Engineer: The target is Cas2, a CRISPR-associated endoribonuclease from Deinococcus: MTGRREVVVAFDTPSDRRRRRFTRLVSRYGVRVQRSVFLLSGSAAELRGVWAELERVVDPAVDLLLMTAVVPGAWWQAGAVRALDVPLVAAF

Its site is a mostly helical surface rich in arginine. The binder is an antibody Fv, numbered sequentially along each chain: VH: QVQLVQSGAEVKKPGASVKVSCKASGYTFTDYIINWVRQATGQGLEWMGWMKLTTGSTGYAQKFQGRVTMTRNTSISTAYMELSSLRSEDTAVYYCAREEYVKDDDDPYGMDVWGQGTTVTVSS VL: QSVLTQPPSVSAAPGQKVTISCSGSSSNIGRHEVYWYQQLPGTAPKLLIYSDSNRPSGIPDRFSGSKSGTSATLGITGLQTGDEADYYCGTLEISSGISFVFGGGTKLTVL

Structure prediction before any mutation:
Amino acid sequence: MTGRREVVVAFDTPSDRRRRRFTRLVSRYGVRVQRSVFLLSGSAAELRGVWAELERVVDPAVDLLLMTAVVPGAWWQAGAVRALDVPLVAAF
Amino acid sequence: QVQLVQSGAEVKKPGASVKVSCKASGYTFTDYIINWVRQATGQGLEWMGWMKLTTGSTGYAQKFQGRVTMTRNTSISTAYMELSSLRSEDTAVYYCAREEYVKDDDDPYGMDVWGQGTTVTVSS
Amino acid sequence: QSVLTQPPSVSAAPGQKVTISCSGSSSNIGRHEVYWYQQLPGTAPKLLIYSDSNRPSGIPDRFSGSKSGTSATLGITGLQTGDEADYYCGTLEISSGISFVFGGGTKLTVL
């Protein structure tokens, strides 16, 4: 039983306060891959909890929030990758 | 002057329901989350749940799921917590507390302003 | 009992310093910001420390917070009789849903 899953979380907010709050939360479960885009890892329960907290503090009038599962080998990334061993070339 | 003023003390019988109100003043009500926290006599603080005031969405602590209902009336800046099927162990002081999430970067995170508390006594 | 463990009581003389510990786990303090609340006798709790170590406006700098690993500490220097209160730590506990948890509380006596 793996129990471990990976998701990408992205957010866009005009609020520095909410951006810091989103960032603090998601950084505990993963690493930044771009400005306001994070790759998270955790159990299904942990990731549901992360989503619940993000949704609790989001401003639905002006914020954008996305969490989506990672399809193994199905994303591409390039450029200055610093903190996470993230694939630079994806496979299908 | 930012404040939360709660309704007065209640005495209830087991099996009844109680609805506590929490009226906000001095700030924009819908910019905040309201938390509800209770404290039995001589005991610690127990978190019950939250409500996002702009949308009405809620999250309840597992212990209270199915017995607690949180509502609000934005036109009078008032939040409510209703607890049903009361038991003697529900005897406590019930607090509302606001939490910033929208704007004003000077405000602290966390439950920064609390109501004065509402004593609910459940006895037969 | 409480997910976050605090000593039931601490005491010290006026002018002294005291620390109050809050022990948790990697699912709460280890991953999430710690808050401290002061409850003076007969009053509602008051936010004392947020985000591990920040003081809200109006809280004097003799109150301090810190965190290491899965434990947090509230420090109080220059104790005054008016500091006699119950002190609670609190933080997120993420499981199948969102939950906020408080420590059991610590009664500070100033003698």

Analyst: All structures and binding effects here are model predictions, and experiments might show something different.

Engineer: After light-chain p.Ile98Tyr, how well does the antibody bind?

Analyst: Better, by prediction, and this mutant becomes the current lead. Ile98, in CDR-L3, rests against target Ala52 and Glu53. Tyrosine keeps those contacts and also reaches target Arg56, with packing and a hydrogen bond. Aromatic rings suit arginine's flat charged group, which may explain the gain, though heavy-chain contacts shift too.

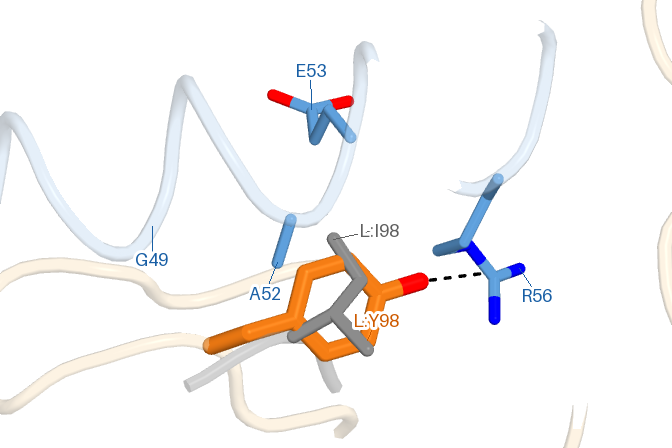
Light-chain p.Ile98Tyr, with the old side chain gray, the new one orange, and target Gly49, Ala52, Glu53 and Arg56 blue. Dashes in these pictures mark polar contacts in a single prediction; the description keeps to bonds found in a majority of the models.

Engineer: Could heavy-chain p.Lys103Arg boost affinity?

Analyst: No, predicted binding stays level, so lysine remains. This CDR-H3 position keeps its charge, but a backbone hydrogen bond to target Arg17 fades to a glancing contact.

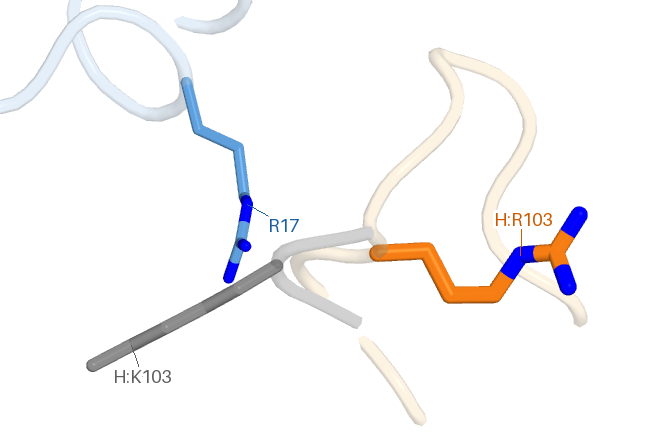
Heavy-chain p.Lys103Arg beside target Arg17.

Engineer: Would ordering light-chain p.Ser95Val give me a better binder?

Analyst: No, an equivalent one is expected, and the current lead stands. Serine and valine both just brush target Ser43, Ala45 and Glu46, and contacts gained elsewhere bring no clear benefit.

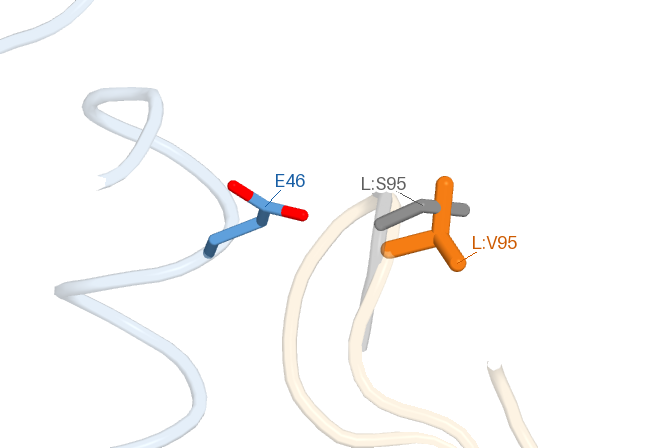
Light-chain p.Ser95Val beside target Glu46.

Engineer: Does light-chain p.Ile94Arg favour binding or disfavour it?

Analyst: It strongly disfavours it in the predictions, so isoleucine stays. Ile94 nestles against target Tyr29, Glu46 and Gly49, and a long, charged side chain may not fit there. The mutant cannot be placed reliably, so its contacts are unknown.

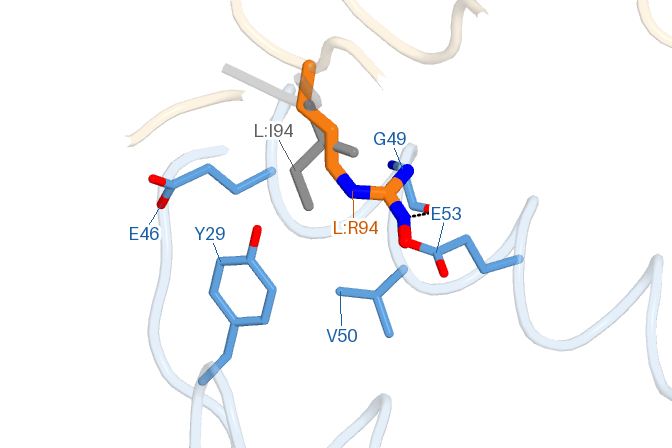
Light-chain p.Ile94Arg with target Tyr29, Glu46, Gly49, Val50 and Glu53.

Engineer: How well does it bind after heavy-chain p.Val102Gly?

Analyst: Far better, the model predicts, making this the current lead. Valine only grazes target Arg17, whereas glycine forms a backbone hydrogen bond to target Arg18. Heavy-chain Lys103 also gains a salt bridge to target Asp59, and heavy-chain Asp107 a backbone hydrogen bond to target Arg17, while some other contacts disappear. Glycine's flexibility plausibly lets CDR-H3 settle more comfortably.

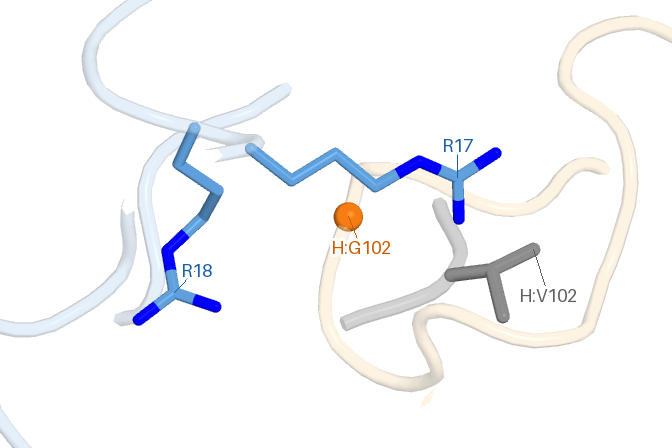
Heavy-chain p.Val102Gly near target Arg17 and Arg18, with the old binder laid onto the new pose.

Engineer: Could light-chain p.Tyr98Lys strengthen binding?

Analyst: No, predicted binding falls sharply, and tyrosine is kept. It lies against target Gly49, Ala52 and Glu53 and hydrogen-bonds to Glu53 and Arg56, while lysine holds no lasting contact. Losing the ring and bringing positive charge near that arginine could both hurt.

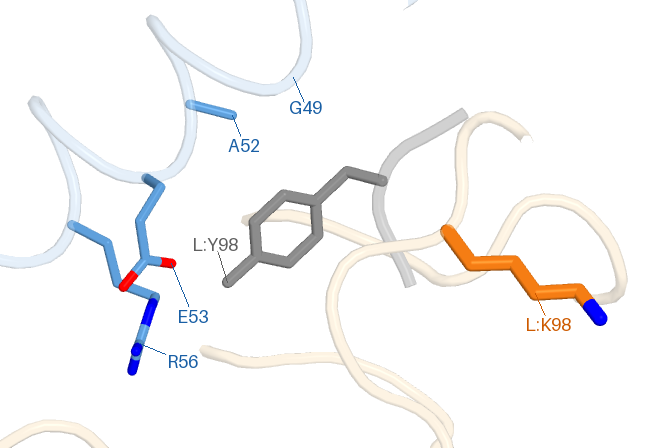
Light-chain p.Tyr98Lys with target Gly49, Ala52, Glu53 and Arg56.

Engineer: Would heavy-chain p.Asp104Glu be a better binder to order?

Analyst: No, it is predicted to be equivalent, so aspartate stays. Either residue hydrogen-bonds to target Arg17 through the backbone, which may make side-chain length unimportant.

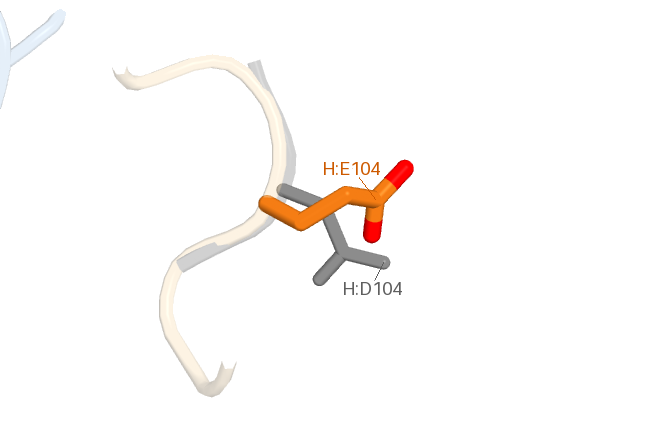
Heavy-chain p.Asp104Glu, with no target residue close enough to draw.

Engineer: Is heavy-chain p.Tyr101Gly favourable or unfavourable?

Analyst: Neither, it seems from the predictions, and the current lead is unchanged. Tyrosine covers target Val57, Val58 and Asp59, while glycine hardly reaches that stretch. New hydrogen bonds, from heavy-chain Ser57 to target Glu55 and heavy-chain Asp105 to target Arg17, may compensate.

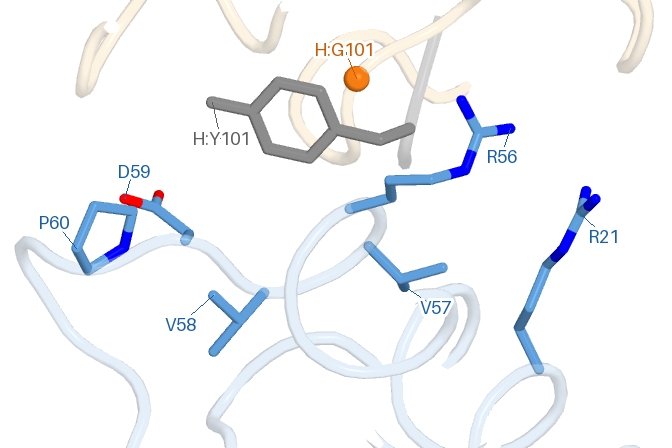
Heavy-chain p.Tyr101Gly with target Arg21 and Arg56 through Pro60.

Engineer: After light-chain p.Tyr98Phe, how does binding compare?

Analyst: It is computed to be about the same, so tyrosine remains. Phenylalanine loses the hydrogen bonds but sits against target Ala52, Glu53 and Arg56. Since isoleucine and lysine both fare worse than tyrosine, the ring appears to matter more than the hydroxyl.

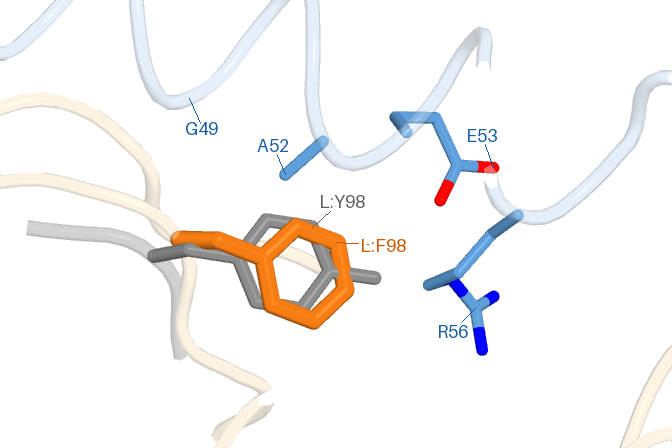
Light-chain p.Tyr98Phe with target Gly49, Ala52, Glu53 and Arg56.

Engineer: Could heavy-chain p.Tyr109Glu raise affinity?

Analyst: No, modelled affinity holds level, and the mutation is not carried forward. Tyrosine leans on target Arg17 and Arg21 and hydrogen-bonds to the former. Glutamate keeps the Arg21 contact and forms a salt bridge with target Arg24, while heavy-chain Glu100 pairs with target Arg17 and Arg21. It looks like an even trade.

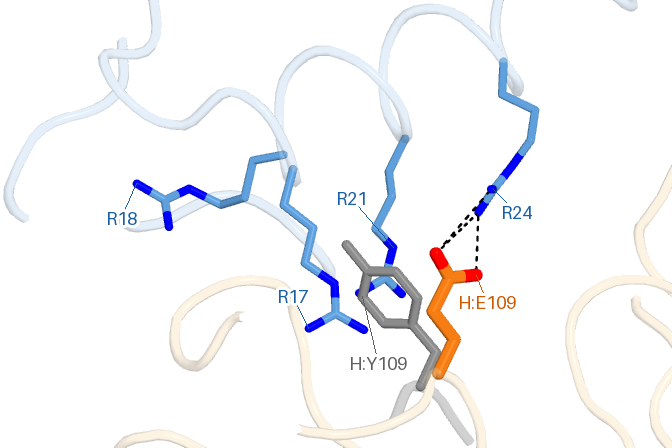
Heavy-chain p.Tyr109Glu among target Arg17, Arg18, Arg21 and Arg24.

Engineer: Would ordering heavy-chain p.Asp105Tyr improve on what I have?

Analyst: No, a worse binder is predicted, so aspartate stays. It scarcely meets target Arg17, and tyrosine only skims Arg17 and Arg21. The cost may be indirect: despite gains elsewhere, heavy-chain Gly102 loses its hydrogen bond to target Arg18, and heavy-chain Lys103 its salt bridge to target Asp59.

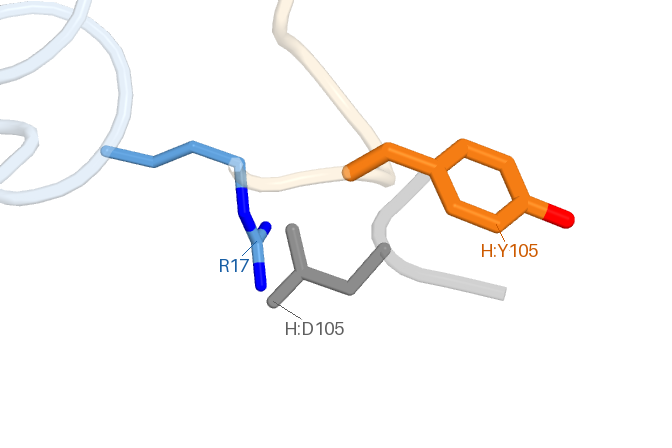
Heavy-chain p.Asp105Tyr near target Arg17, with the old binder laid onto the new pose.

Engineer: Does heavy-chain p.Ile33Asp help binding or hinder it?

Analyst: It hinders predicted binding and is dropped. Ile33, in CDR-H1, presses against target Arg56. Aspartate keeps that contact and adds a salt bridge, but heavy-chain contacts with target Glu55, Asp59 and Pro60 are lost. Stripping water from the new charge may also cost more than the pairing repays.

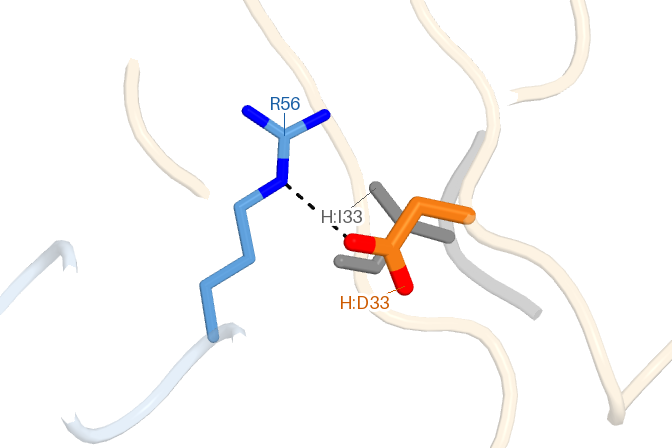
Heavy-chain p.Ile33Asp beside target Arg56.

Engineer: How well does the antibody bind after heavy-chain p.Asp105Trp?

Analyst: Far less well, by prediction, so the current lead holds. Like aspartate, tryptophan makes only marginal contact near target Arg17, and it also grazes Arg21. Heavy-chain Asp106 gains salt bridges, but heavy-chain Lys103 again lets go of target Asp59, and heavy-chain Asp107 loses its bond to target Arg17. Added bulk or lost charge may reshape the loop in both aromatic mutants.

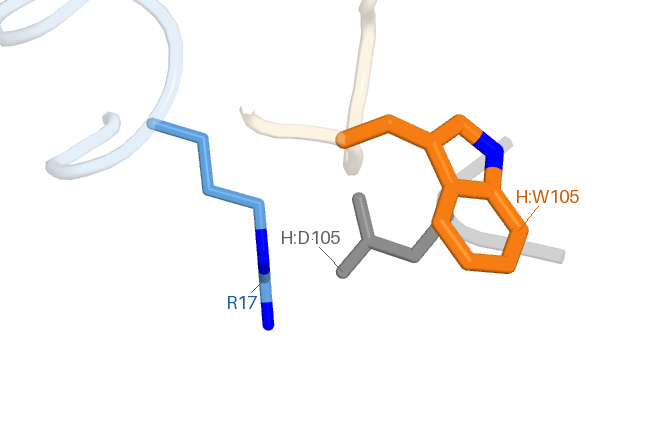
Heavy-chain p.Asp105Trp near target Arg17, with the old binder laid onto the new pose.

Engineer: Could heavy-chain p.Glu100Pro boost binding?

Analyst: Yes, it is predicted to, and this mutant becomes the current lead. Glutamate lightly brushes target Arg17 and Arg21, and proline only Arg21, so contacts do not explain the gain. Proline might stiffen CDR-H3 in a useful shape.

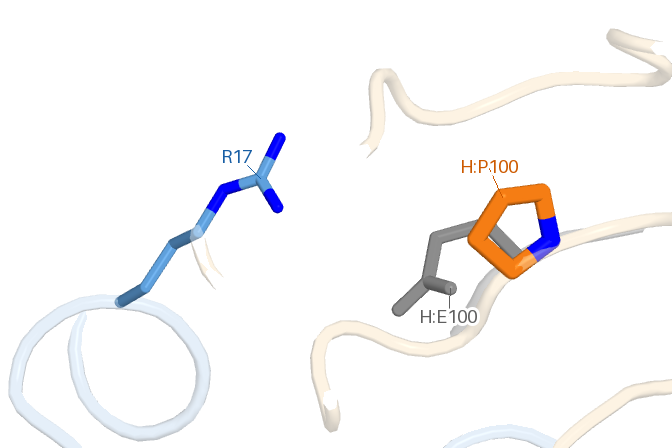
Heavy-chain p.Glu100Pro near target Arg17.

Engineer: Would I get a better binder by ordering heavy-chain p.Trp50Tyr?

Analyst: No, a comparable one is expected, so tryptophan stays. Both rings lie against target Arg56 from CDR-H2, and the smaller apparently suffices.

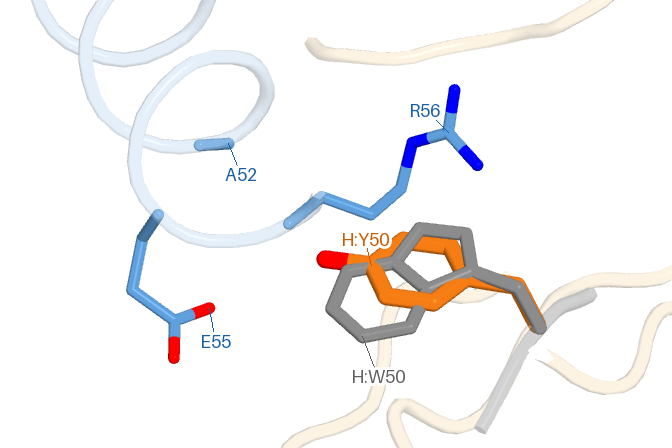
Heavy-chain p.Trp50Tyr with target Ala52, Glu55 and Arg56.

Engineer: Does heavy-chain p.Trp50Gln favour binding or disfavour it?

Analyst: It heavily disfavours predicted binding and is set aside. Glutamine still meets target Arg56, as tryptophan does, so contact alone cannot explain the drop. Since tyrosine is tolerated, that arginine probably needs an aromatic face for a cation–pi interaction.

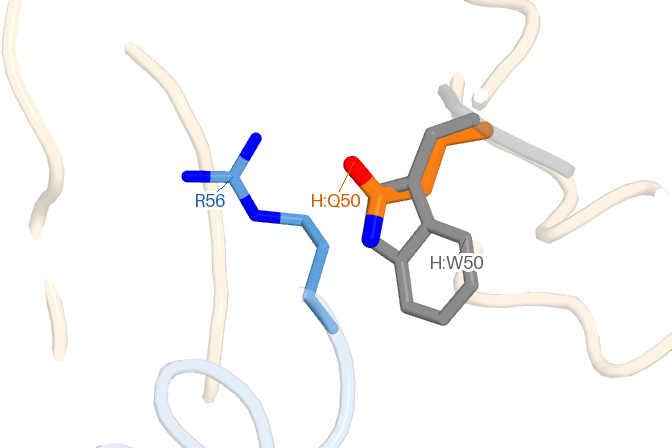
Heavy-chain p.Trp50Gln beside target Arg56.

Engineer: Which design ranks best overall?

Analyst: The one combining light-chain p.Ile98Tyr with heavy-chain p.Val102Gly and p.Glu100Pro. It is predicted to bind far better than the start, with a confidently modelled interface: VH: QVQLVQSGAEVKKPGASVKVSCKASGYTFTDYIINWVRQATGQGLEWMGWMKLTTGSTGYAQKFQGRVTMTRNTSISTAYMELSSLRSEDTAVYYCAREPYGKDDDDPYGMDVWGQGTTVTVSS VL: QSVLTQPPSVSAAPGQKVTISCSGSSSNIGRHEVYWYQQLPGTAPKLLIYSDSNRPSGIPDRFSGSKSGTSATLGITGLQTGDEADYYCGTLEISSGYSFVFGGGTKLTVL

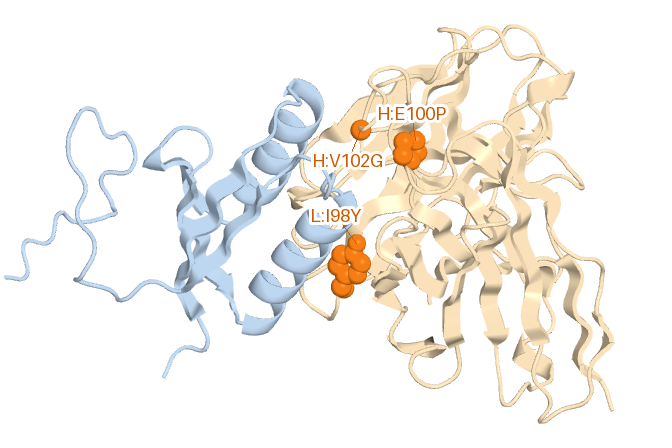
The final complex, with the target pale blue, the binder pale orange and side chains that differ from the start as orange spheres.

Engineer: What does this target want from a binder?

Analyst: The predictions favour aromatic and hydrophobic packing around target Arg56: rings at heavy-chain 50 and light-chain 98, and isoleucine over aspartate at heavy-chain 33. They also favour keeping light-chain Ile94 against the target helix near Gly49.

In heavy-chain CDR-H3, shape seems decisive. The predictions prefer Pro100, Gly102 and Asp105, in a loop that makes backbone hydrogen bonds to target Arg17 and Arg18 and a salt bridge to target Asp59.

They argue against long, positive side chains at light-chain 94 and 98, glutamine at heavy-chain 50 and bulky aromatics at heavy-chain 105. Even on this arginine-rich surface, an extra salt bridge is no guarantee of better predicted binding.